The target is a PepSY domain-containing protein from Bacillaceae.

Target sequence: MSKKEEDKIVQRSTQLAKAYFKEKLGYEIIVNKHEFTSRTNGTEIFIYGYEKGDKENKVSATIDYSGDEYKVQMVGIDKKVK

Starting antibody Fv, with heavy (HC) and light (LC) chains each numbered sequentially: VH: QVQLVQSGAEVKKPGASVKVSCKASGYTFTKHYYHWVRQAPGQGLEYMGWIDPEDGETNYAQKFQGRVTMTRDTSISTVYMEVRRLRSDDTAVYYCATLSSSTTVWGQGTLVTVSS VL: DIVMTQSPSSLSASVGDRVTITCRASQNIINRLHWYQHEPGKAPKLLIYAASNLKGGVTSRFSGSGSGTDFTLTISTLQPEDFATYYCLQSRFYPRTFGGGTKVDIK

Predicted starting complex, target first:
């Protein structure tokens, strides 16, 4: 996958994660990390961040970018900091 | 121990400005937002805004837009809150706080008295 | 800014009473509502986060419920240490906003 393609996926996935958290869950988030799946031919990207106003409230989203419309597969909220 | 230590009490005339400092210790300074909250005599808590010390981004309550400036100095782990064009109804105790679900810490408060 | 309307502004109750405090948000805040206890001379204390989650170390006499615009804090059996002022805080919309507070006094 080209750098350009990866950057597009990251940008679109970040916007989808932000919109999902804001509209569905009521969280304004800052995205600070992403990770493509290590599986060969995988179509998932992991988006990481935290709640705006509370950096200790870590959040995550798993997004499937295989189709015309990206889909939020899973989210994580309120991960405890040790 | 995690602590927020604020500058001392101030007496100001209407029209003046005040700048309150809040020094963080026992934290990684940039890993927290710092929130400012005030309480006027006999009143409830009033949210003023926050600063993210990592990039200096701020958010202010509409009541304070144009009169409040929050800044930070990462070299001394300190955030600042300045209120300009003070009025007598700005008399309050001003608090800095982290307001986090895991690490909720409040400064000791700074009394600002504005007497006309 | 979102207006948070707390009711009642004050109440008197006896030890052992069940106490109910409400907050109403001017817009839908989903579950982004937190409850604080403020005793004179102490720092405010987080009791409930995200409407219904009890903060670690807080007594289970406190519980929270609600979603959307209407939220409730309940003290199941009031104890002497619970006489304080209680505030709700919303965090869905910026800036965050407190409710006006509810002072709980001994009868």
């Amino acid at each position: 996958m080209s750098k350009k393609e990866e950057d597009k996926i990251v940008q679109r996935s970040t916007q989808l994660a932000k919109a999902y958290f804001k509209e569905k869950l009521g969280y304004e988030i800052i995205v600070n990390k992403h990770e493509f799946t290590s599986r060969t031919n995988g179509t998932e990207i992991f988006i990481y961040g935290y709640e705006k106003g509370d950096k200790e409230n870590k959040v995550s989203a798993t997004i499937d970018y295989s189709g015309d419309e990206y889909k939020v597969q899973m989210v994580g909220i309120d991960k405890k900091v040790k | 121990q995690v602590q927020l230590v604020q500058s001392g009490a101030e007496v100001k005339k209407p029209g003046a400005s005040v700048k309150v400092s809040c020094k963080a210790s026992g934290y990684t300074f940039t890993k927290h937002y710092y929130h400012w909250v005030r309480q006027a005599p006999g009143q409830g808590l009033e949210y003023m805004g926050w600063i993210d010390p990592e990039d200096g981004e701020t958010n202010y309550a509409q009541k304070f837009q144009g009169r409040v400036t929050m800044t930070r100095d990462t070299s001394i782990s300190t955030v600042y809150m300045e209120v300009r064009r003070l009025r007598s109804d700005d008399t309050a105790v001003y608090y800095c706080a982290t307001l986090s679900s895991s690490t909720t810490v409040w400064g000791q408060g700074t009394l600002v008295t504005v007497s006309s | 800014d979102i207006v948070m309307t707390q009711s009642p502004s004050s109440l008197s109750a006896s030890v052992g009473d069940r106490v109910t405090i409400t907050c109403r948000a001017s817009q839908n805040i989903i579950n982004r509502l937190h409850w604080y206890q403020h005793e004179p001379g102490k720092a405010p204390k987080l009791l409930i986060y995200a409407a219904s989650n009890l903060k670690g170390g807080v007594t289970s006499r406190f519980s929270g419920s609600g979603s959307g615009t209407d939220f409730t804090l309940t003290i199941s059996t009031l104890q002497p240490e619970d006489f304080a002022t209680y505030y709700c805080l919303q965090s869905r919309f910026y800036p965050r906003t407190f409710g006006g507070g509810t002072k709980v006094d001994i009868k």

All structures here are computed, as is every verdict on whether binding strengthens, weakens or holds steady; nothing is measured.

## Design 1

The starting antibody, the first template, receives HC Y33K and D52K with LC R32Y and R92P. HC Tyr33 lies against target Tyr50, Lys52, Gly53 and Lys55, and HC Asp52 forms a salt bridge with that Lys55. LC Arg32 pairs with target Glu51 and contacts Gly26 and Tyr27, while LC Arg92 touches Gly26 and hydrogen-bonds to the Lys22 backbone.

Predicted affinity falls sharply, and no reliable complex emerges. Removing salt bridges while placing lysines beside target Lys55 probably contributes.

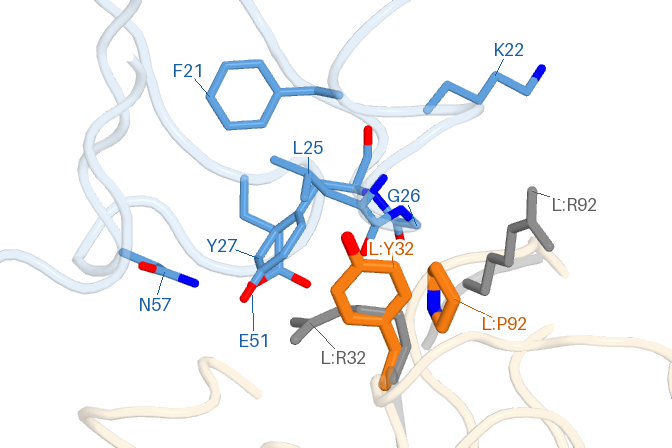
LC R32Y and R92P overlaid on the template's pose near target Lys22, Gly26, Tyr27 and Glu51, with old side chains gray, new ones orange and target residues blue. Only one of the repeated predictions is pictured each time, with dashes for its possible hydrogen bonds; a bond that most other predictions lack is treated as absent in the text.

## Design 2

HC D52E lengthens the acid paired with target Lys55. LC S91N replaces a serine that only grazes target Glu51.

The pair brings a predicted gain and becomes the template. HC Glu52 keeps the salt bridge and also packs against Lys55, while LC Asn91 hydrogen-bonds to Glu51. Extra reach may help at either site.

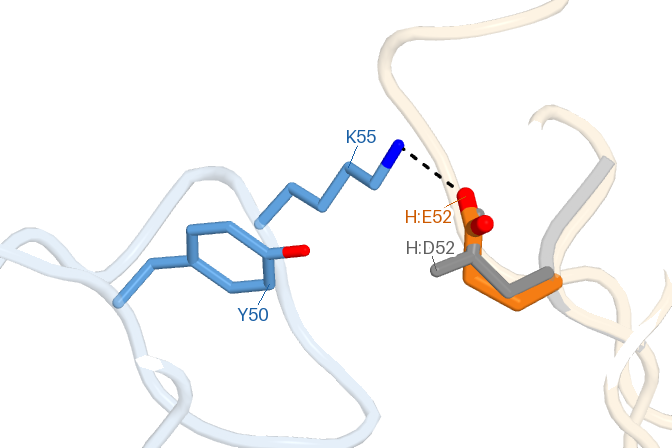
HC D52E with target Tyr50 and Lys55.

## Design 3

The substitutions are LC N31D, N91H, R92F and Y94W. In the template, LC Asn31 brushes target Leu25, LC Asn91 bonds to Glu51, LC Arg92 rests on Gly26, and LC Tyr94 lies against Glu28 and Lys52.

This design is predicted to bind far worse, and its placement is uncertain. The new rings may crowd the light chain's third binding loop, CDR-L3.

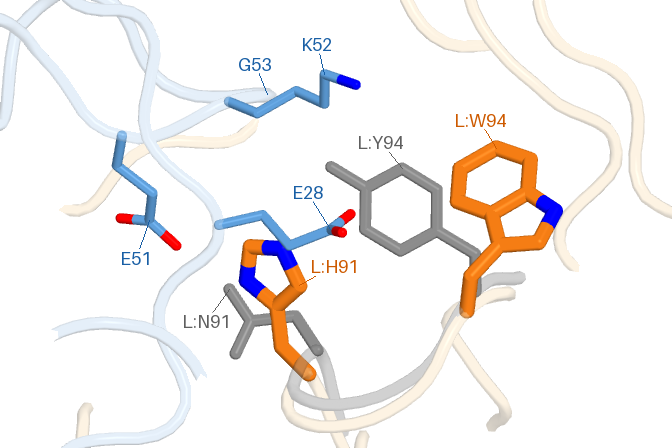
LC Y94W and N91H overlaid on the template's pose near target Glu28, Glu51, Lys52 and Gly53.

## Design 4

HC E52N neutralizes a salt-bridge partner of target Lys55, and HC S102G removes a side chain at a position hydrogen-bonded to target Glu56.

Predicted affinity is lower. HC Asn52 still hydrogen-bonds to Lys55, HC Gly102 bonds to Glu56 through its backbone, and HC Glu57 gains a salt bridge with target Lys52. These apparently fail to offset the lost charge and packing at position 52, or glycine's added flexibility.

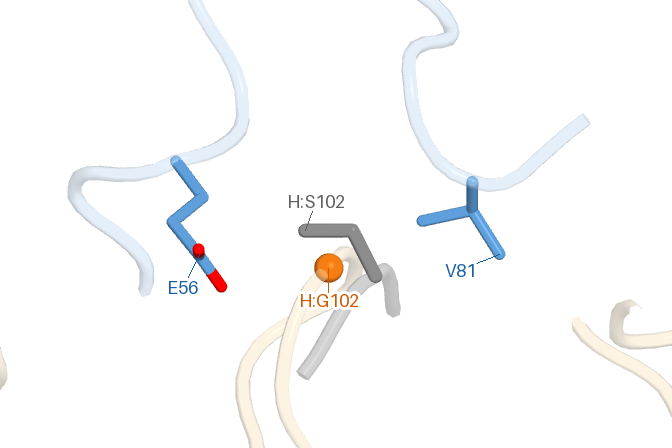
HC S102G with target Glu56 and Val81.

## Design 5

LC R32H and N91T alter two partners of target Glu51. LC Arg32 supplies a salt bridge, besides contacting target Gly26 and Tyr27, and LC Asn91 supplies a hydrogen bond.

A large predicted loss follows, with no dependable binding geometry. Histidine is shorter than arginine and mostly uncharged, and threonine reaches less far than asparagine, so Glu51 may be left unpaired.

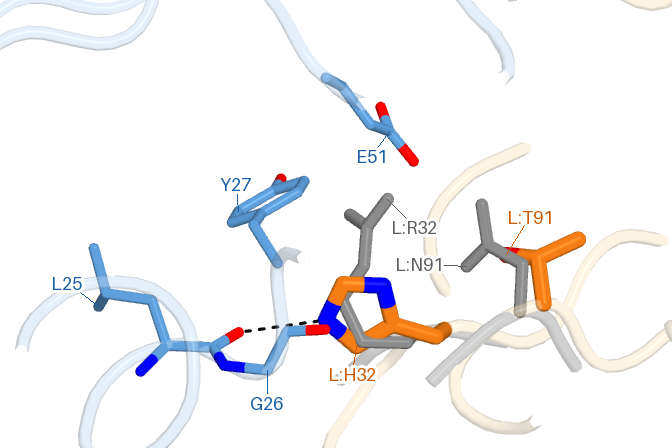
LC R32H and N91T with target Gly26, Tyr27 and Glu51.

## Design 6

HC Y33I joins LC N91S, Y94E and R96S. HC Tyr33 covers the target loop around Lys52 and Gly53. LC Asn91 bonds to target Glu51, LC Tyr94 packs against Glu28 and Lys52, and LC Arg96 bonds to the Gly53 backbone.

The predicted effect is strongly negative, and the complex cannot be modelled reliably. Losing aromatic surface and hydrogen bonds together plausibly strips the loop of support.

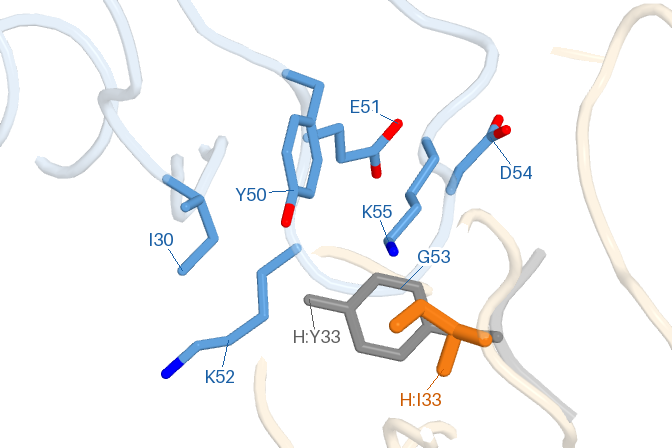
HC Y33I overlaid on the template's pose near target Tyr50, Lys52, Gly53 and Lys55.

## Design 7

This design combines HC Y33F and E54K with LC R32K and G56T. HC Tyr33 packs against target Lys55 and its neighbors, and HC Glu54 pairs with that lysine. LC Arg32 engages target Gly26, Tyr27 and Glu51, while LC Gly56 hardly reaches Lys82.

Predicted affinity drops steeply, leaving no trustworthy pose. Charge reversal beside Lys55 is a likely cause, though the conservative-looking HC Y33F and LC R32K cannot be cleared.

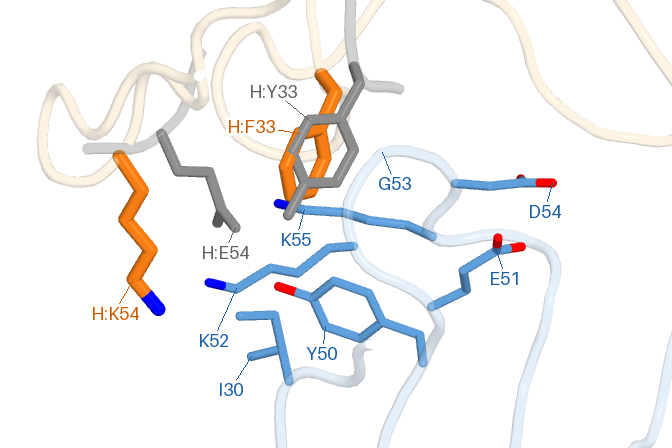
HC Y33F and E54K with target Tyr50, Lys52, Gly53 and Lys55.

## Design 8

The substitutions are HC K31E, L99I, S102K and T104G. HC Lys31 grazes target Lys55, and HC Ser102 hydrogen-bonds to target Glu56. HC Leu99 and Thr104 make no lasting target contact.

Predicted affinity rises, and this design becomes the template. HC Lys102 forms a salt bridge with target Asp78. HC Glu31 still only grazes Lys55, HC Ile99 brushes Gly53 and Asp54, and HC Gly104 stays clear. Elsewhere, HC Thr103 gains packing against Glu56, while LC Tyr94 loses its packing against Lys52. The new salt bridge is an appealing explanation, but its contribution is not isolated.

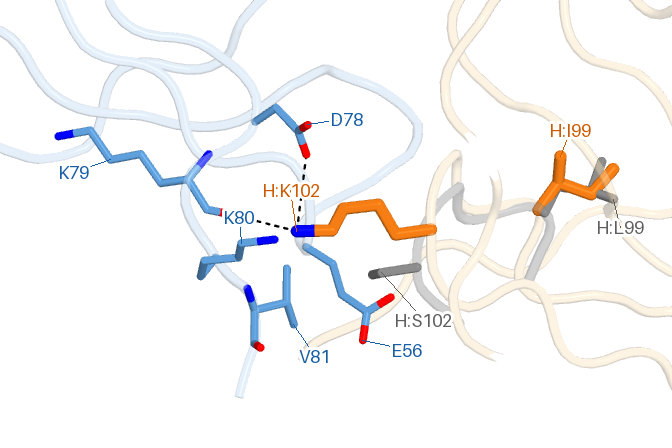
HC S102K and L99I with target Glu56, Asp78 and Lys80.

## Design 9

HC E54D, S100Q, S101A and T103V come together. HC Glu54 pairs with target Lys55. In CDR-H3, HC Ser100 hydrogen-bonds to target Asp54 and Glu56, the HC Ser101 backbone to Asp54, and HC Thr103 to Glu56.

The result is a large predicted loss without a settled pose. Small hydroxyl side chains probably suit these target acids, and valine keeps threonine's shape but lacks its hydrogen-bonding group.

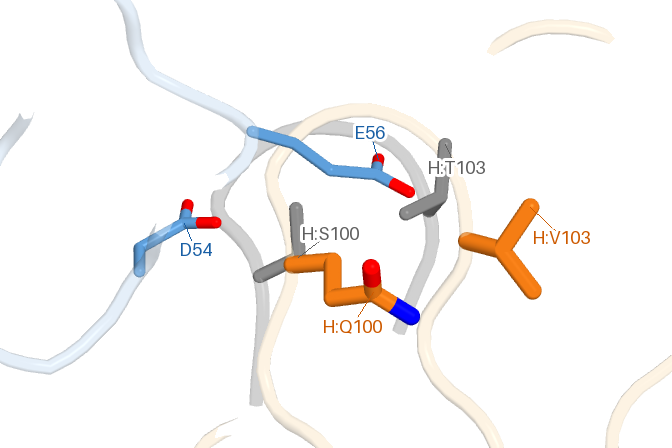
HC S100Q and T103V with target Asp54 and Glu56.

## Design 10

HC W50K and E57Q change residues that meet target Lys52, the tryptophan by packing and the glutamate through a salt bridge. HC T103N replaces a threonine that bonds to and rests against target Glu56.

Predicted affinity is much lower, and the binding mode is unresolved. Lys52 would face a like charge while losing its acidic partner, which may explain the result.

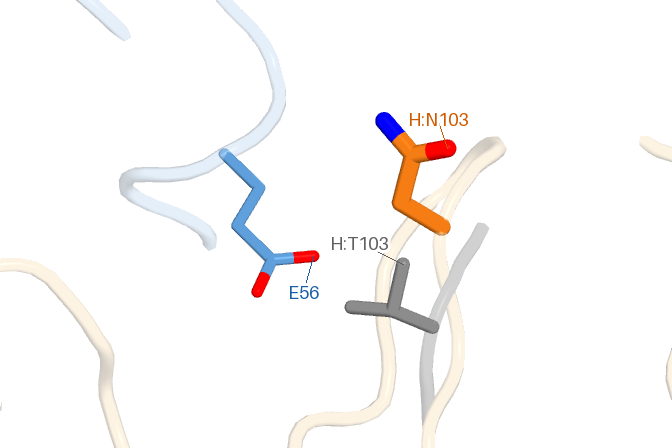
HC T103N with target Glu56.

## Design 11

HC E31L, Y33P and I99Y accompany LC Y49S. HC Tyr33 packs broadly against target Tyr50, Lys52, Gly53 and Lys55. The others touch lightly: HC Glu31 at target Lys55, HC Ile99 at Gly53 and Asp54, and framework LC Tyr49 at Asp78.

The antibody is predicted to bind far worse and finds no convincing placement. Proline removes the aromatic ring and may distort CDR-H1, while tyrosine could overfill HC position 99.

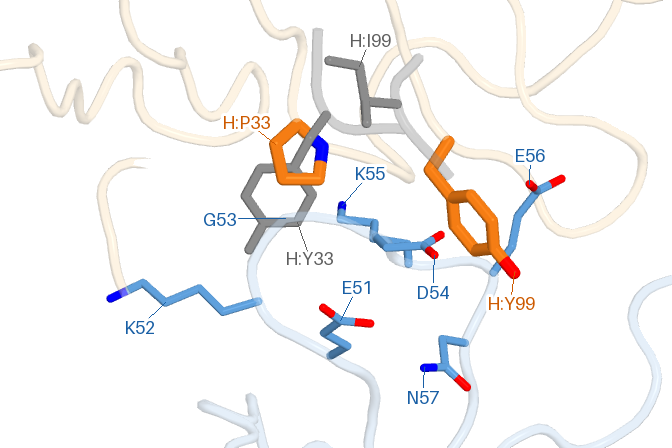
HC Y33P and I99Y overlaid on the template's pose near target Lys52, Gly53, Asp54 and Lys55.

## Design 12

HC Y34I and T98I replace residues that have no sustained contact with the target.

Predicted affinity falls. Neither isoleucine engages the target, but other contacts shift. HC Tyr33 gains a bond to the target Gly53 backbone, and LC Arg96 a salt bridge with Glu51. Meanwhile, HC Ser100 loses its bond to Asp54, HC Thr103 its packing against Glu56, and LC Arg32 its bond to the Gly26 backbone. The effect seems indirect, perhaps through loop shape.

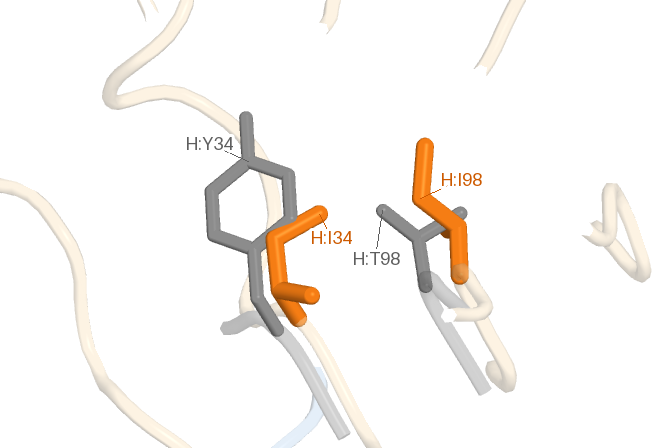
HC T98I and Y34I, with no target residue close enough to show.

## Design 13

HC E31L and S100D are combined with LC N31E and R32S. HC Glu31 skims target Lys55, and HC Ser100 bonds to Asp54 and Glu56. LC Asn31 makes no steady contact, whereas LC Arg32 holds target Gly26, Tyr27 and Glu51.

The predicted effect is heavily negative, with no credible pose. HC Asp100 would sit beside target acids, and LC Ser32 is probably too short to take over arginine's contacts.

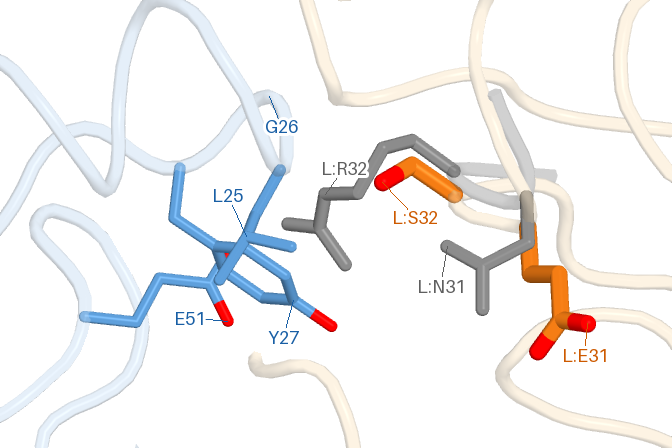
LC R32S and N31E overlaid on the template's pose near target Leu25, Gly26, Tyr27 and Glu51.

## Design 14

HC H32N replaces a histidine resting against target Glu56. LC I30S and R32T replace an isoleucine against target Leu25 and the arginine spanning Gly26, Tyr27 and Glu51.

Predicted affinity falls a long way, and the docking is uncertain. Small polar residues in CDR-L1 likely sacrifice both the hydrophobic contact and the salt bridge.

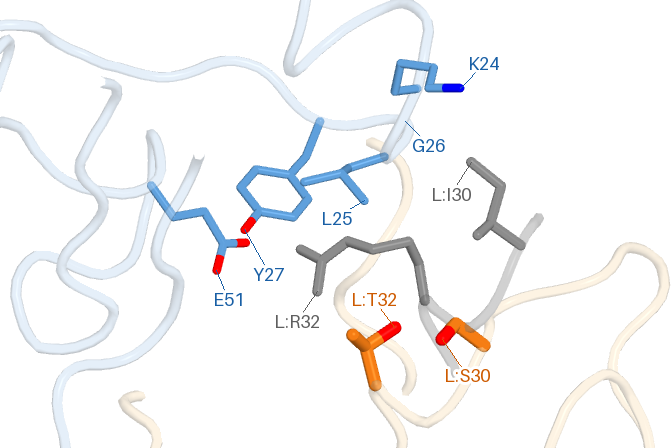
LC R32T and I30S with target Leu25, Gly26, Tyr27 and Glu51.

## Design 15

HC K102S restores serine where lysine pairs with target Asp78. LC R96W replaces an arginine that now only brushes target Glu51, Lys52 and Gly53.

This pair is predicted to bind much worse. HC Ser102 packs against target Glu56 without the Asp78 salt bridge, LC Trp96 packs against Gly53, and LC Arg32 loses its bond to the Gly26 backbone. Both the missing charges and tryptophan's bulk could contribute.

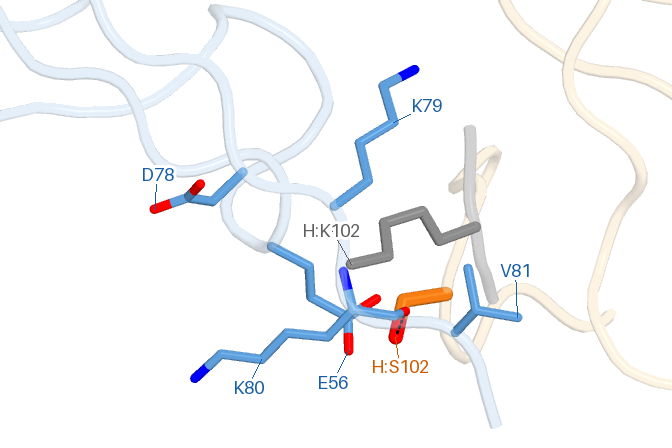
HC K102S with target Glu56, Asp78 and Lys80.

## Design 16

HC T103D puts an acid where threonine bonds to and packs against target Glu56. LC R96S shortens the arginine lightly touching target Glu51, Lys52 and Gly53.

The outcome is a predicted loss. HC Asp103 keeps packing and a backbone hydrogen bond but brings its negative charge close to Glu56, and LC Ser96 makes no lasting contact. Repulsion is plausible, although removing the arginine may also matter.

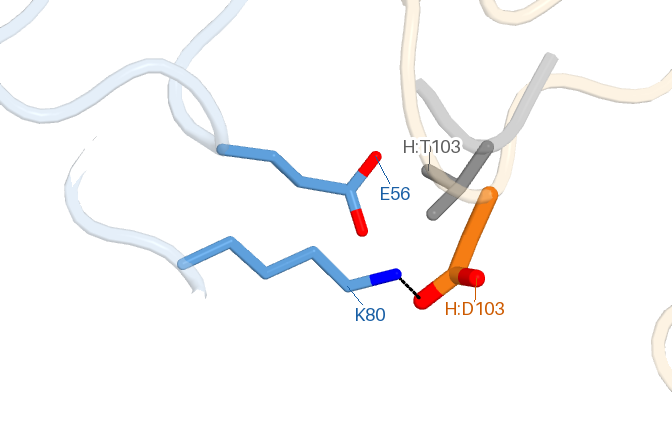
HC T103D with target Glu56 and Lys80.

## Design 17

HC H32K replaces the histidine against target Glu56. It comes with HC Y34I and T98I, at positions lacking steady target contact.

Predicted affinity rises, and these substitutions are kept. HC Lys32 retains the packing and adds a salt bridge with Glu56. HC Ile98 grazes that glutamate, HC Ile34 stays clear, and HC Thr103 loses its packing there. The isoleucines alone give a predicted loss on the same template in Design 12, so H32K makes the difference in this background, probably by pairing charges.

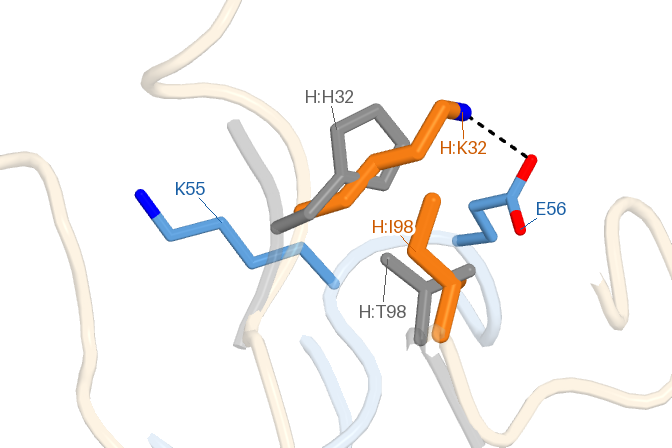
HC H32K and T98I with target Lys55 and Glu56.

## The resulting antibody

Design 17 is the best overall, with a confidently modelled interface and much higher predicted affinity than the start. It carries HC K31E, H32K, Y34I, D52E, T98I, L99I, S102K and T104G, plus LC S91N.

Final sequence: VH: QVQLVQSGAEVKKPGASVKVSCKASGYTFTEKYIHWVRQAPGQGLEYMGWIEPEDGETNYAQKFQGRVTMTRDTSISTVYMEVRRLRSDDTAVYYCAIISSKTGVWGQGTLVTVSS VL: DIVMTQSPSSLSASVGDRVTITCRASQNIINRLHWYQHEPGKAPKLLIYAASNLKGGVTSRFSGSGSGTDFTLTISTLQPEDFATYYCLQNRFYPRTFGGGTKVDIK

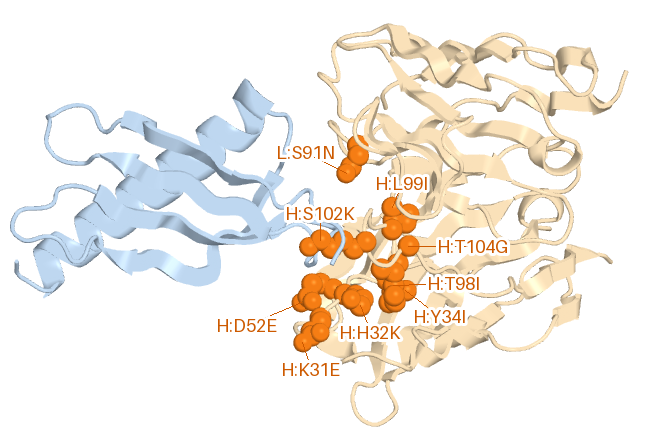
The final complex, with the target pale blue, the antibody pale orange and side chains that differ from the start as orange spheres.

## What this target wants

The predictions favor matching charges along the target stretch from Glu51 to Glu56. Target Lys55 suits glutamates at HC 52 and 54. Target Glu56 suits lysine at HC 32 and small hydroxyl residues at HC 100 and 103, while lysine at HC 102 reaches Asp78. Target Glu51 suits LC Arg32 and Asn91.

Packing completes the modelled interface. HC Tyr33, His35 and Trp50 meet the loop around target Lys52 and Gly53, while LC Ile30, Arg32 and Arg92 cover Leu25 to Tyr27. Every design replacing HC Tyr33 or LC Arg32 shows a large predicted loss, though always alongside other substitutions.

The predictions argue against lysines facing target Lys52 or Lys55, acids in CDR-H3 beside Asp54 or Glu56, and added bulk in CDR-L3. They also favor caution at positions that do not touch the target, since substitutions there can rearrange contacts elsewhere.